# Side-chain replacements in a nanobody designed against a Nocardia DUF2247 family protein

Target, a DUF2247 family protein from Nocardia (possibly one domain of it): MVEKRQFTMPDSFIEQNARLTPRELHRGYVDGWIDAATVVELCVRNVAPDSDPAGVVESLLLLLSDELDKVPDLVDRLVADDQGVWIFLTLAYVGAHPSKFDSILRAVEMLYADFDYPPKMESFVPFMPPPAGATPGVAGIEQRWDEYLQQERELYLDQRSFPTIQR

Starting nanobody (VHH): QVQLQESGGGLVQAGGSLRLSCAASGRLPFLNTRGWYRQAPGKERELVATINVFGDTNYADSVRGRFTIARDNAKNTVYLQMNSLNPEDTAVYYCNALATSILSGAKTDYWGQGTQVTVSS

Modelled complex:
Amino acid sequence: MVEKRQFTMPDSFIEQNARLTPRELHRGYVDGWIDAATVVELCVRNVAPDSDPAGVVESLLLLLSDELDKVPDLVDRLVADDQGVWIFLTLAYVGAHPSKFDSILRAVEMLYADFDYPPKMESFVPFMPPPAGATPGVAGIEQRWDEYLQQERELYLDQRSFPTIQR
Amino acid sequence: QVQLQESGGGLVQAGGSLRLSCAASGRLPFLNTRGWYRQAPGKERELVATINVFGDTNYADSVRGRFTIARDNAKNTVYLQMNSLNPEDTAVYYCNALATSILSGAKTDYWGQGTQVTVSS
């Protein structure tokens, strides 16, 4: 049974912000972030084969001999992560549609729970303590949320694809 | 600080085509709408085309069907393909980015310096 989510996302938003792998497309459908019509549209235009995710193989090749302590984190990125793109896409969608939510900060808290409390969201979830030395309050949350969105779009779009002509 | 730089303007014969580019230096906020405006001598600056984070485009009626806006997020660049140009398209073309703060909704415009497009009859 597909659980009912706070919202679904259209193909046009996804195409502007990510290039999906087949596993990620499947995860988004099963988890209820996209409907069947959106799956069909994305299959035609927006699915990339699995490849060197985020340049991890390239990063491993460029390591200096005294940088081998970076290998565990880089190798962990070789594991197929089919949920991380949906954390990004849902957070981007909430930020882009403030009028669809009574409180977008509460929507962020609900997404944190929906994805089983992923560490990558902790720095901009309102009820979590801010990182040490970080800007406090709502302004700091906004800054870290925006930085997260930009970093993840680079990962899921820029490093995976070339320019898309808007239809 | 974000700076926008237009390129690709110039002189072209009526019926011809040009492609304008606008590169952004620095980091635009995630929520931004990119666009092109133009100003002909003696006229007010007018909207030409926009493209938002959903990929939705908007065109002025005078250019609909002839101009196409596209964005390349990897290069932080937006393009305006201008086909079937006529002398009334002669203007200085300005690129624009309208950034929106995620929480406050505050809006900030960024503008380029402009590039001249001249269409001869």

Residues were numbered sequentially along each chain, not by an antibody scheme. The site was mostly helical. It included target F13, Q16 and N17, the stretch from F88 to the loop residue H97, I104 and L105, and residues from V138 to D158. The binder met it with all three CDR loops and framework residues N73 and A74.

All structures and binding outcomes here were computer predictions, and none was measured. Each variant was built from and compared with the reference, meaning the best design up to that point.

## CDR1 and CDR3 on the target helices

The first replacement was F to E at position 30, in CDR1. Binder F30 had packed against target F88, A92, L149, Q150 and R153, with its backbone hydrogen-bonded to D146. The change was predicted to weaken binding greatly, and no reliable pose emerged. A carboxylate was probably a poor occupant of this largely nonpolar pocket, even with R153 nearby.

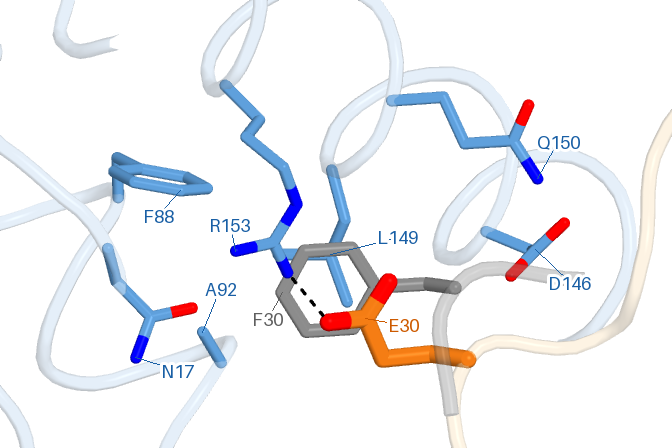
F to E at position 30 near target F88, A92, L149 and R153, with the old side chain in gray, the new in orange and target residues in blue. The close-ups each come from a single predicted structure, whose polar contacts are dashed; some don't hold up in repeat predictions, and the text doesn't count them.

In CDR3, I to L at position 102 altered a residue that lay against target W145 and D146 and made a backbone hydrogen bond to E142. This variant was predicted to strengthen binding and became the reference. L102 kept those contacts and also reached target G95 and L149, while binder S104 gained a backbone hydrogen bond to E142. Leucine branches farther from the main chain than isoleucine, which may have suited the space beside W145.

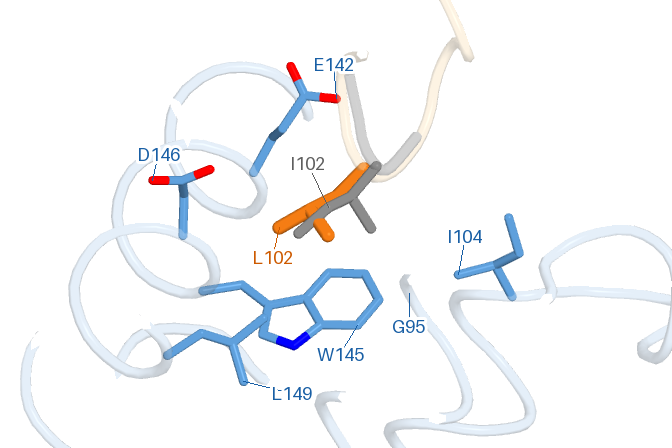
I to L at position 102, with target G95, E142, W145, D146 and L149.

One variant combined P to S at position 29 with F to I at position 30. Binder P29 had only grazed target D146 and Q150, whereas F30 rested on A92, L149 and R153. Predicted binding weakened sharply, and the complex could not be modelled with confidence. Loss of the aromatic ring or of proline's rigidity could have been responsible.

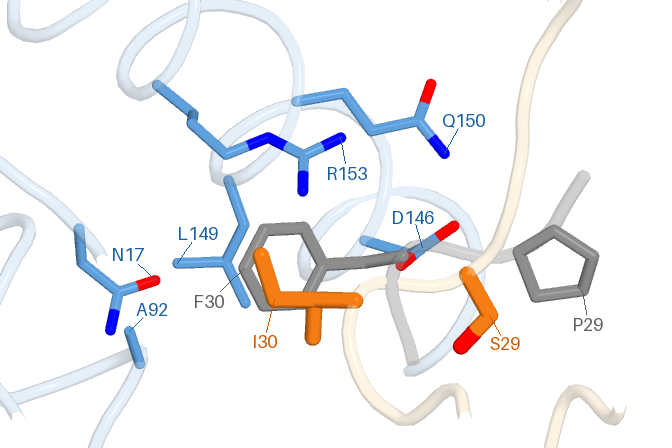
P to S at position 29 and F to I at position 30, with target A92, D146, L149 and Q150.

F to M at position 30 changed only the residue packed on target A92, L149 and R153. It was predicted to weaken binding severely, with no dependable pose. Methionine is nonpolar but flexible, so hydrophobicity alone seemed insufficient here.

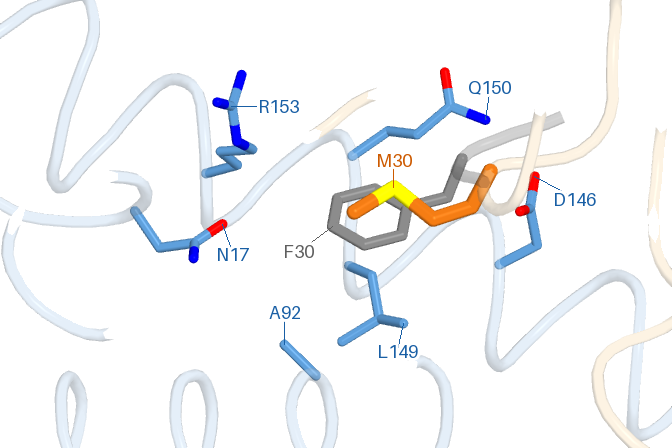
F to M at position 30, with target A92, L149 and R153.

## CDR2 and the neighbouring CDR1 loop

F to E at position 54, in CDR2, replaced a ring that touched target F13 and A96. Binding was predicted to strengthen, and the replacement was carried forward. E54 packed on F13 and H97 and hydrogen-bonded to H97, although binder L102 lost its backbone bond to E142. The histidine probably gave the carboxylate a polar partner that phenylalanine could not use.

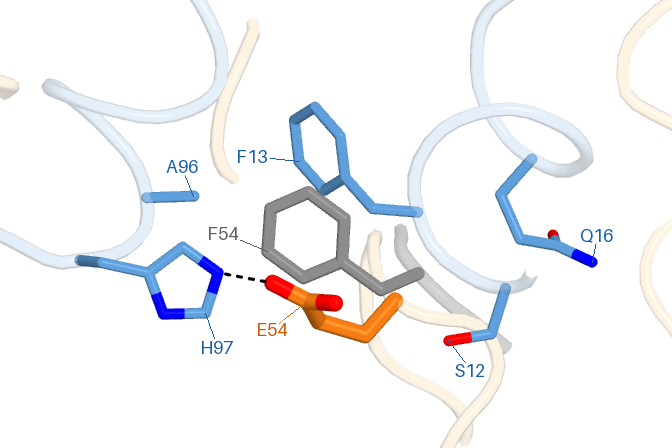
F to E at position 54, with target F13, A96 and H97 and the old binder superimposed on the new pose.

L to T at position 28 was paired with F to H at position 30. Binder L28 had brushed target Q150, and F30 had sat against F88, A92, L149 and R153. The pair was predicted to weaken binding greatly and yielded no credible pose. Histidine's smaller, polar ring may have suited the pocket poorly, but threonine could also have contributed.

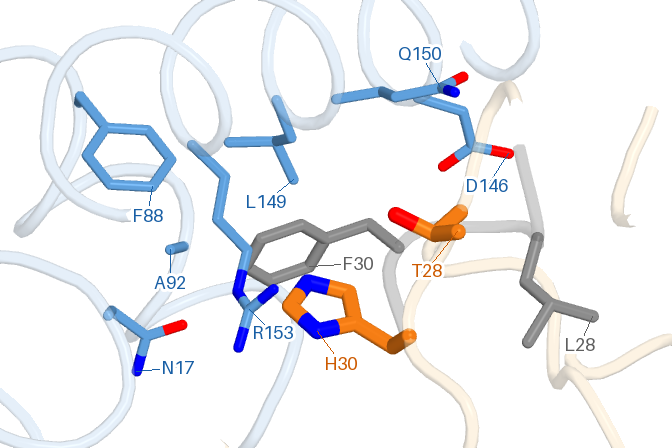
L to T at position 28 and F to H at position 30, with target F88, A92, L149 and Q150.

L to Y at position 28 was a single change to the residue that lightly touched target Q150. A large weakening of binding was predicted, and the pose was left uncertain. So slight an original contact did not explain this, though the bulky ring might have disturbed CDR1.

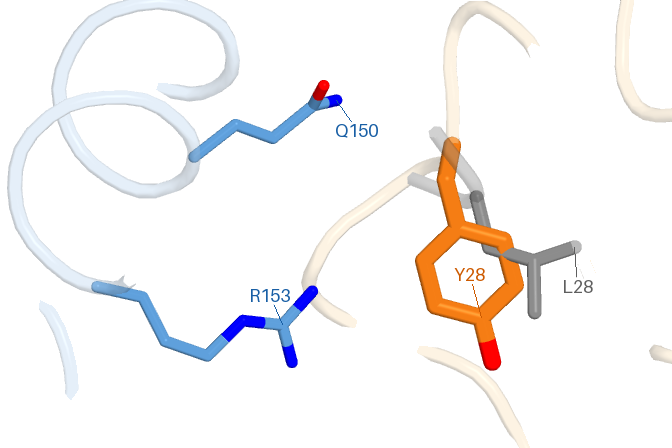
L to Y at position 28, with target Q150 and R153.

L to W at position 31 came together with V to L at position 53. Binder L31 had packed on target G95 and A96, and the V53 backbone had hydrogen-bonded to N17. The combination was predicted to strengthen binding and became the reference. W31 kept both contacts, extended to target W145 and L149, and hydrogen-bonded to the A92 backbone. L53 only skimmed F13, Q16, N17 and A96.

Elsewhere, the binder gained hydrogen bonds from the L28 backbone to target Q150 and from S101 to E142. Binder A74 took over the L157 contact from N73, and L102 stopped packing on D146 and L149. The broad indole plausibly bridged two target helices, but neither replacement was tested alone.

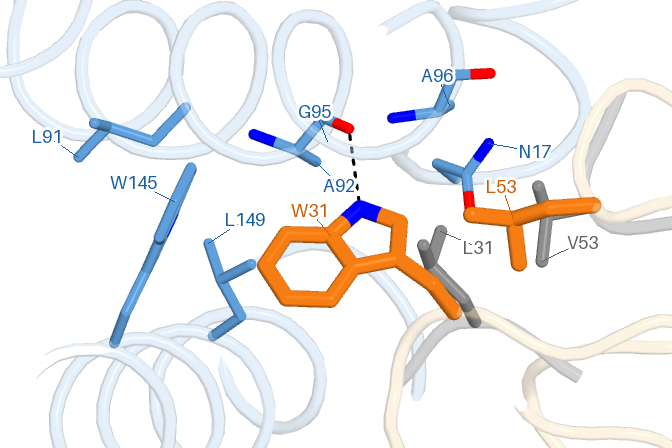
L to W at position 31 and V to L at position 53, with target N17, A92, G95, A96, W145 and L149.

## The CDR3 patch and the CDR1 pocket

In CDR3, L to Y at position 103 enlarged a residue that packed on target I104, L105 and V138 and bonded to E142 through its backbone. Predicted binding was essentially unchanged, so leucine stayed. Y103 kept these interactions and added packing on E142 and W145. The patch apparently had room for a ring without rewarding one.

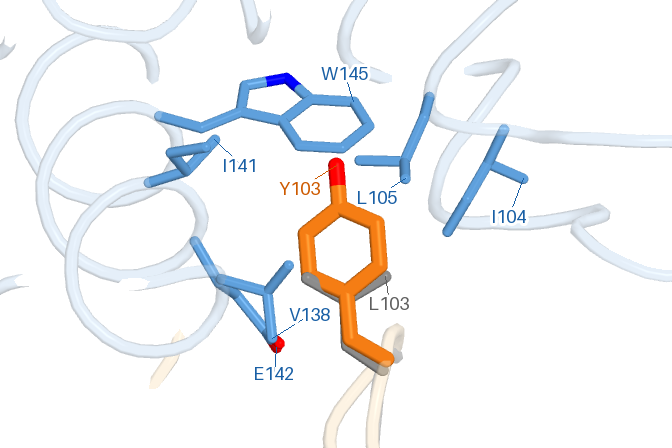
L to Y at position 103, with target I104, L105, V138, E142 and W145.

L to I at position 28 concerned a residue whose backbone now hydrogen-bonded to target Q150. It made no appreciable difference to predicted binding and was not adopted. I28 retained the bond, as might be expected for a main-chain interaction and a side chain of the same size.

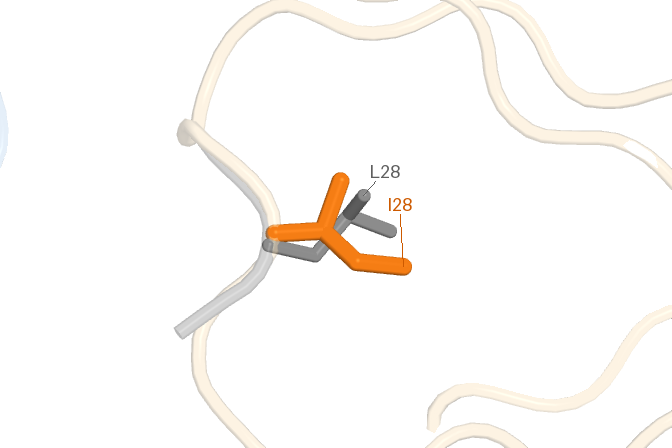
L to I at position 28, with no target residue near enough to be drawn.

Another variant joined P to A at position 29 with L to F at position 103. Binder P29 had grazed target D146 and Q150, while L103 had covered I104, L105 and V138. Binding was predicted to stay about level, and neither change was kept. A29 remained peripheral, and F103 held the same patch while adding packing on E142. Both positions appeared tolerant, although offsetting effects could not be excluded.

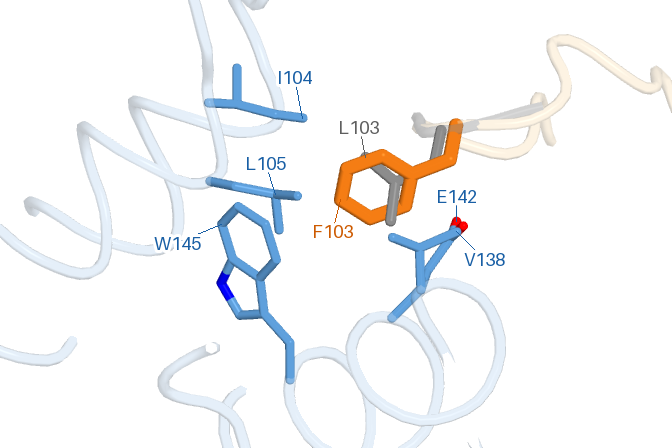
L to F at position 103, with target I104, L105, V138, E142 and W145.

F to L at position 30 removed the ring that contacted target F88, A92, L149, Q150 and R153. This was predicted to weaken binding markedly. L30 kept the backbone bond to D146 but packed only on L149 and Q150. Binder L103 gained packing on target E142, but W31 lost its bond to A92 and E54 its contact with F13. Leucine probably left the pocket underfilled.

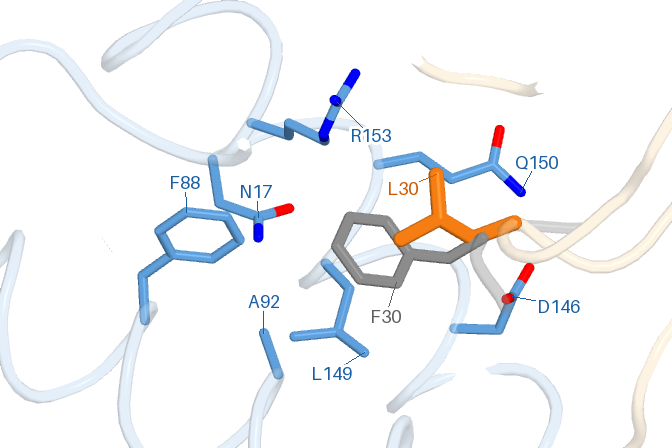
F to L at position 30, with target F88, A92, L149, Q150 and R153.

W to N at position 31 was made alongside L to F at position 103. Binder W31 had spanned target G95, A96, W145 and L149 and bonded to the A92 backbone, and L103 had lain on I104, L105 and V138. The variant was predicted to weaken binding. N31 hydrogen-bonded to the G95 backbone and touched A96, but reached neither W145 nor L149. F103 kept its patch, and binder L102 picked up target P98. Because F103 had been tolerated in another pair, loss of the indole was the likelier cause, though it was not isolated.

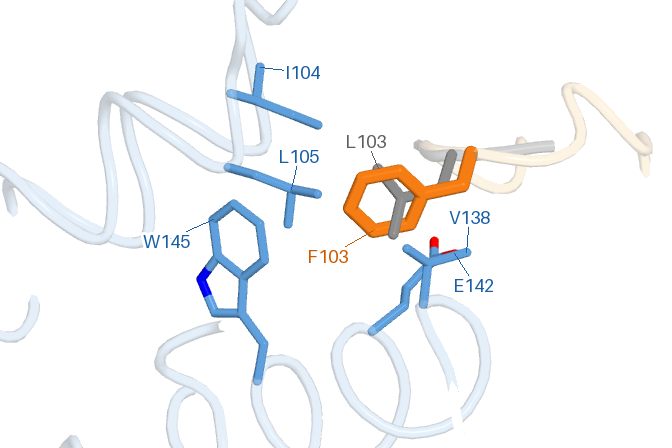
L to F at position 103, shown with target I104, L105, V138 and W145.

## Positions around the rim

T to I at position 100, in CDR3, altered a residue in marginal contact with target E142. Predicted binding hardly moved, and threonine was retained. I100 made no consistent target contact, so its nonpolar surface probably had little to bury. A separate contact appeared between binder K75 and target F162.

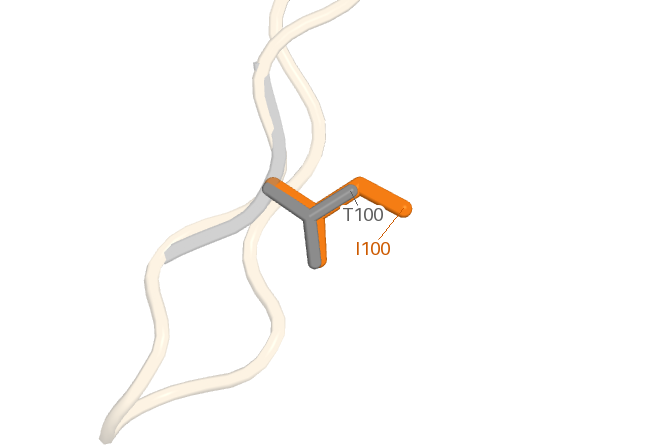
T to I at position 100, with no target residue close enough to appear.

E to D at position 54 shortened the side chain that packed on target F13 and H97 and hydrogen-bonded to H97. The variant was predicted to bind about as well as the reference, which stood. D54 preserved the H97 bond and F13 packing, and new backbone hydrogen bonds linked it to target S12 and binder L53 to target N17. Either acid seemed able to reach the histidine.

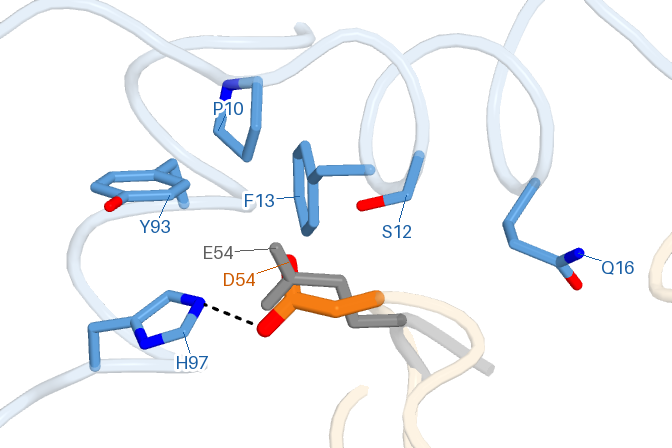
E to D at position 54, with target S12, F13 and H97.

P to F at position 29 put a ring where proline had scarcely met target D146 and Q150. No clear change in binding was predicted, and the replacement was set aside. F29 packed on E142 and D146, binder W31 gained packing on target A92, and binder L102 lost packing on E142. An aromatic ring may have gained little from lying against two acidic residues.

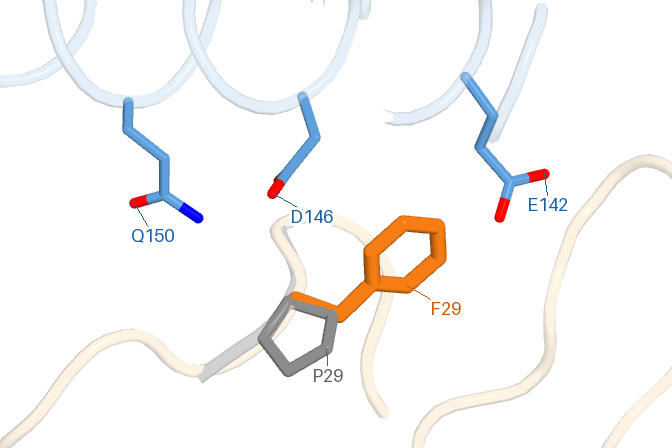
P to F at position 29, with target E142, D146 and Q150.

## The pocket between target F88 and R153

F to M at position 30 was made in the current reference, where F30 touched target F88, A92, L149, Q150 and R153. Predicted binding weakened greatly, as it had in the earlier background. M30 kept the backbone bond to D146 but packed only on L149 and R153, and binder W31 lost both its bond to A92 and its contact with A96. The phenyl ring may therefore have helped to position its neighbour.

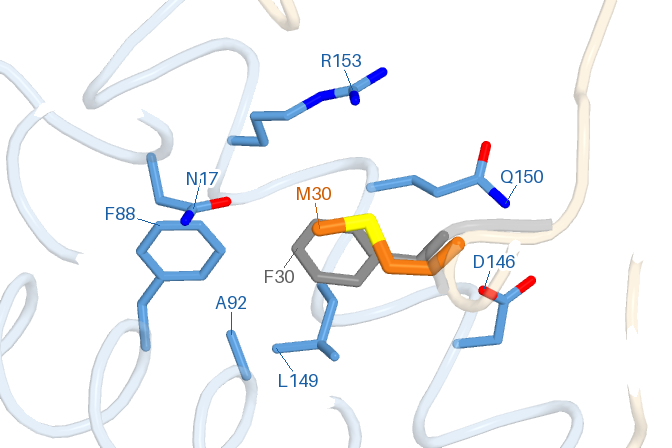
F to M at position 30, with target F88, A92, D146, L149 and R153.

F to W at position 30 enlarged the ring held among the same five target residues. This replacement was predicted to weaken binding strongly. W30 preserved the backbone bond and all the packing except that on Q150. Binder N73 gained a backbone bond to target R153 and L103 gained packing on E142, but W31 again lost its bond to A92. The contacts only partly explained so large an effect; the indole may have been too big to seat without shifting the loop.

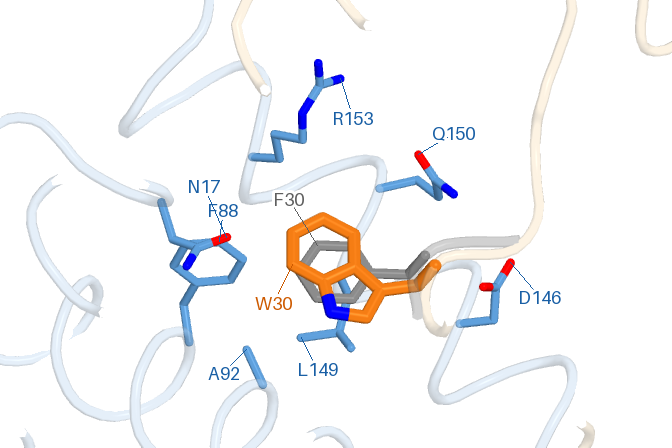
F to W at position 30, with target F88, A92, L149, Q150 and R153.

## What the predictions favored at this site

The best design carried L to W at position 31, V to L at position 53, F to E at position 54 and I to L at position 102. It was predicted to bind far more strongly than the starting nanobody, with moderate confidence in the modelled interface.

Final sequence: QVQLQESGGGLVQAGGSLRLSCAASGRLPFWNTRGWYRQAPGKERELVATINLEGDTNYADSVRGRFTIARDNAKNTVYLQMNSLNPEDTAVYYCNALATSLLSGAKTDYWGQGTQVTVSS

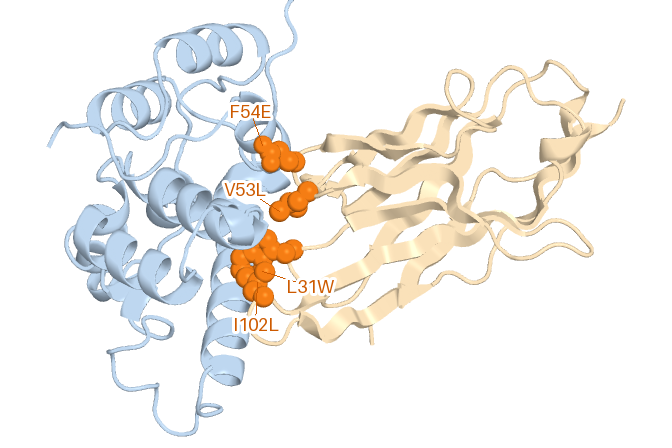
The whole final complex, with the target in pale blue, the binder in pale orange and side chains that differ from the start as orange spheres.

Above all, the predictions favored phenylalanine at binder position 30, in the pocket formed by target F88, A92, L149, Q150 and R153. Beside it they favored tryptophan at position 31, introduced with L53, which reached from target A92 and G95 to W145 and L149. Position 54 did best with an acid able to hydrogen-bond to target H97. In CDR3, leucine was preferred to isoleucine at position 102 against target W145, while position 103 accepted leucine or an aromatic residue over I104, L105 and V138. Hydrogen bonds to target E142, D146 and Q150, mostly from the binder backbone, accompanied this packing, as did framework contacts from N73 and A74.

Added nonpolar bulk at binder positions 29 and 100 brought no predicted benefit. The changes to avoid were tyrosine at position 28, probably a small polar residue at position 31, and every tested departure from F30, whether charged, polar, aliphatic or a larger aromatic.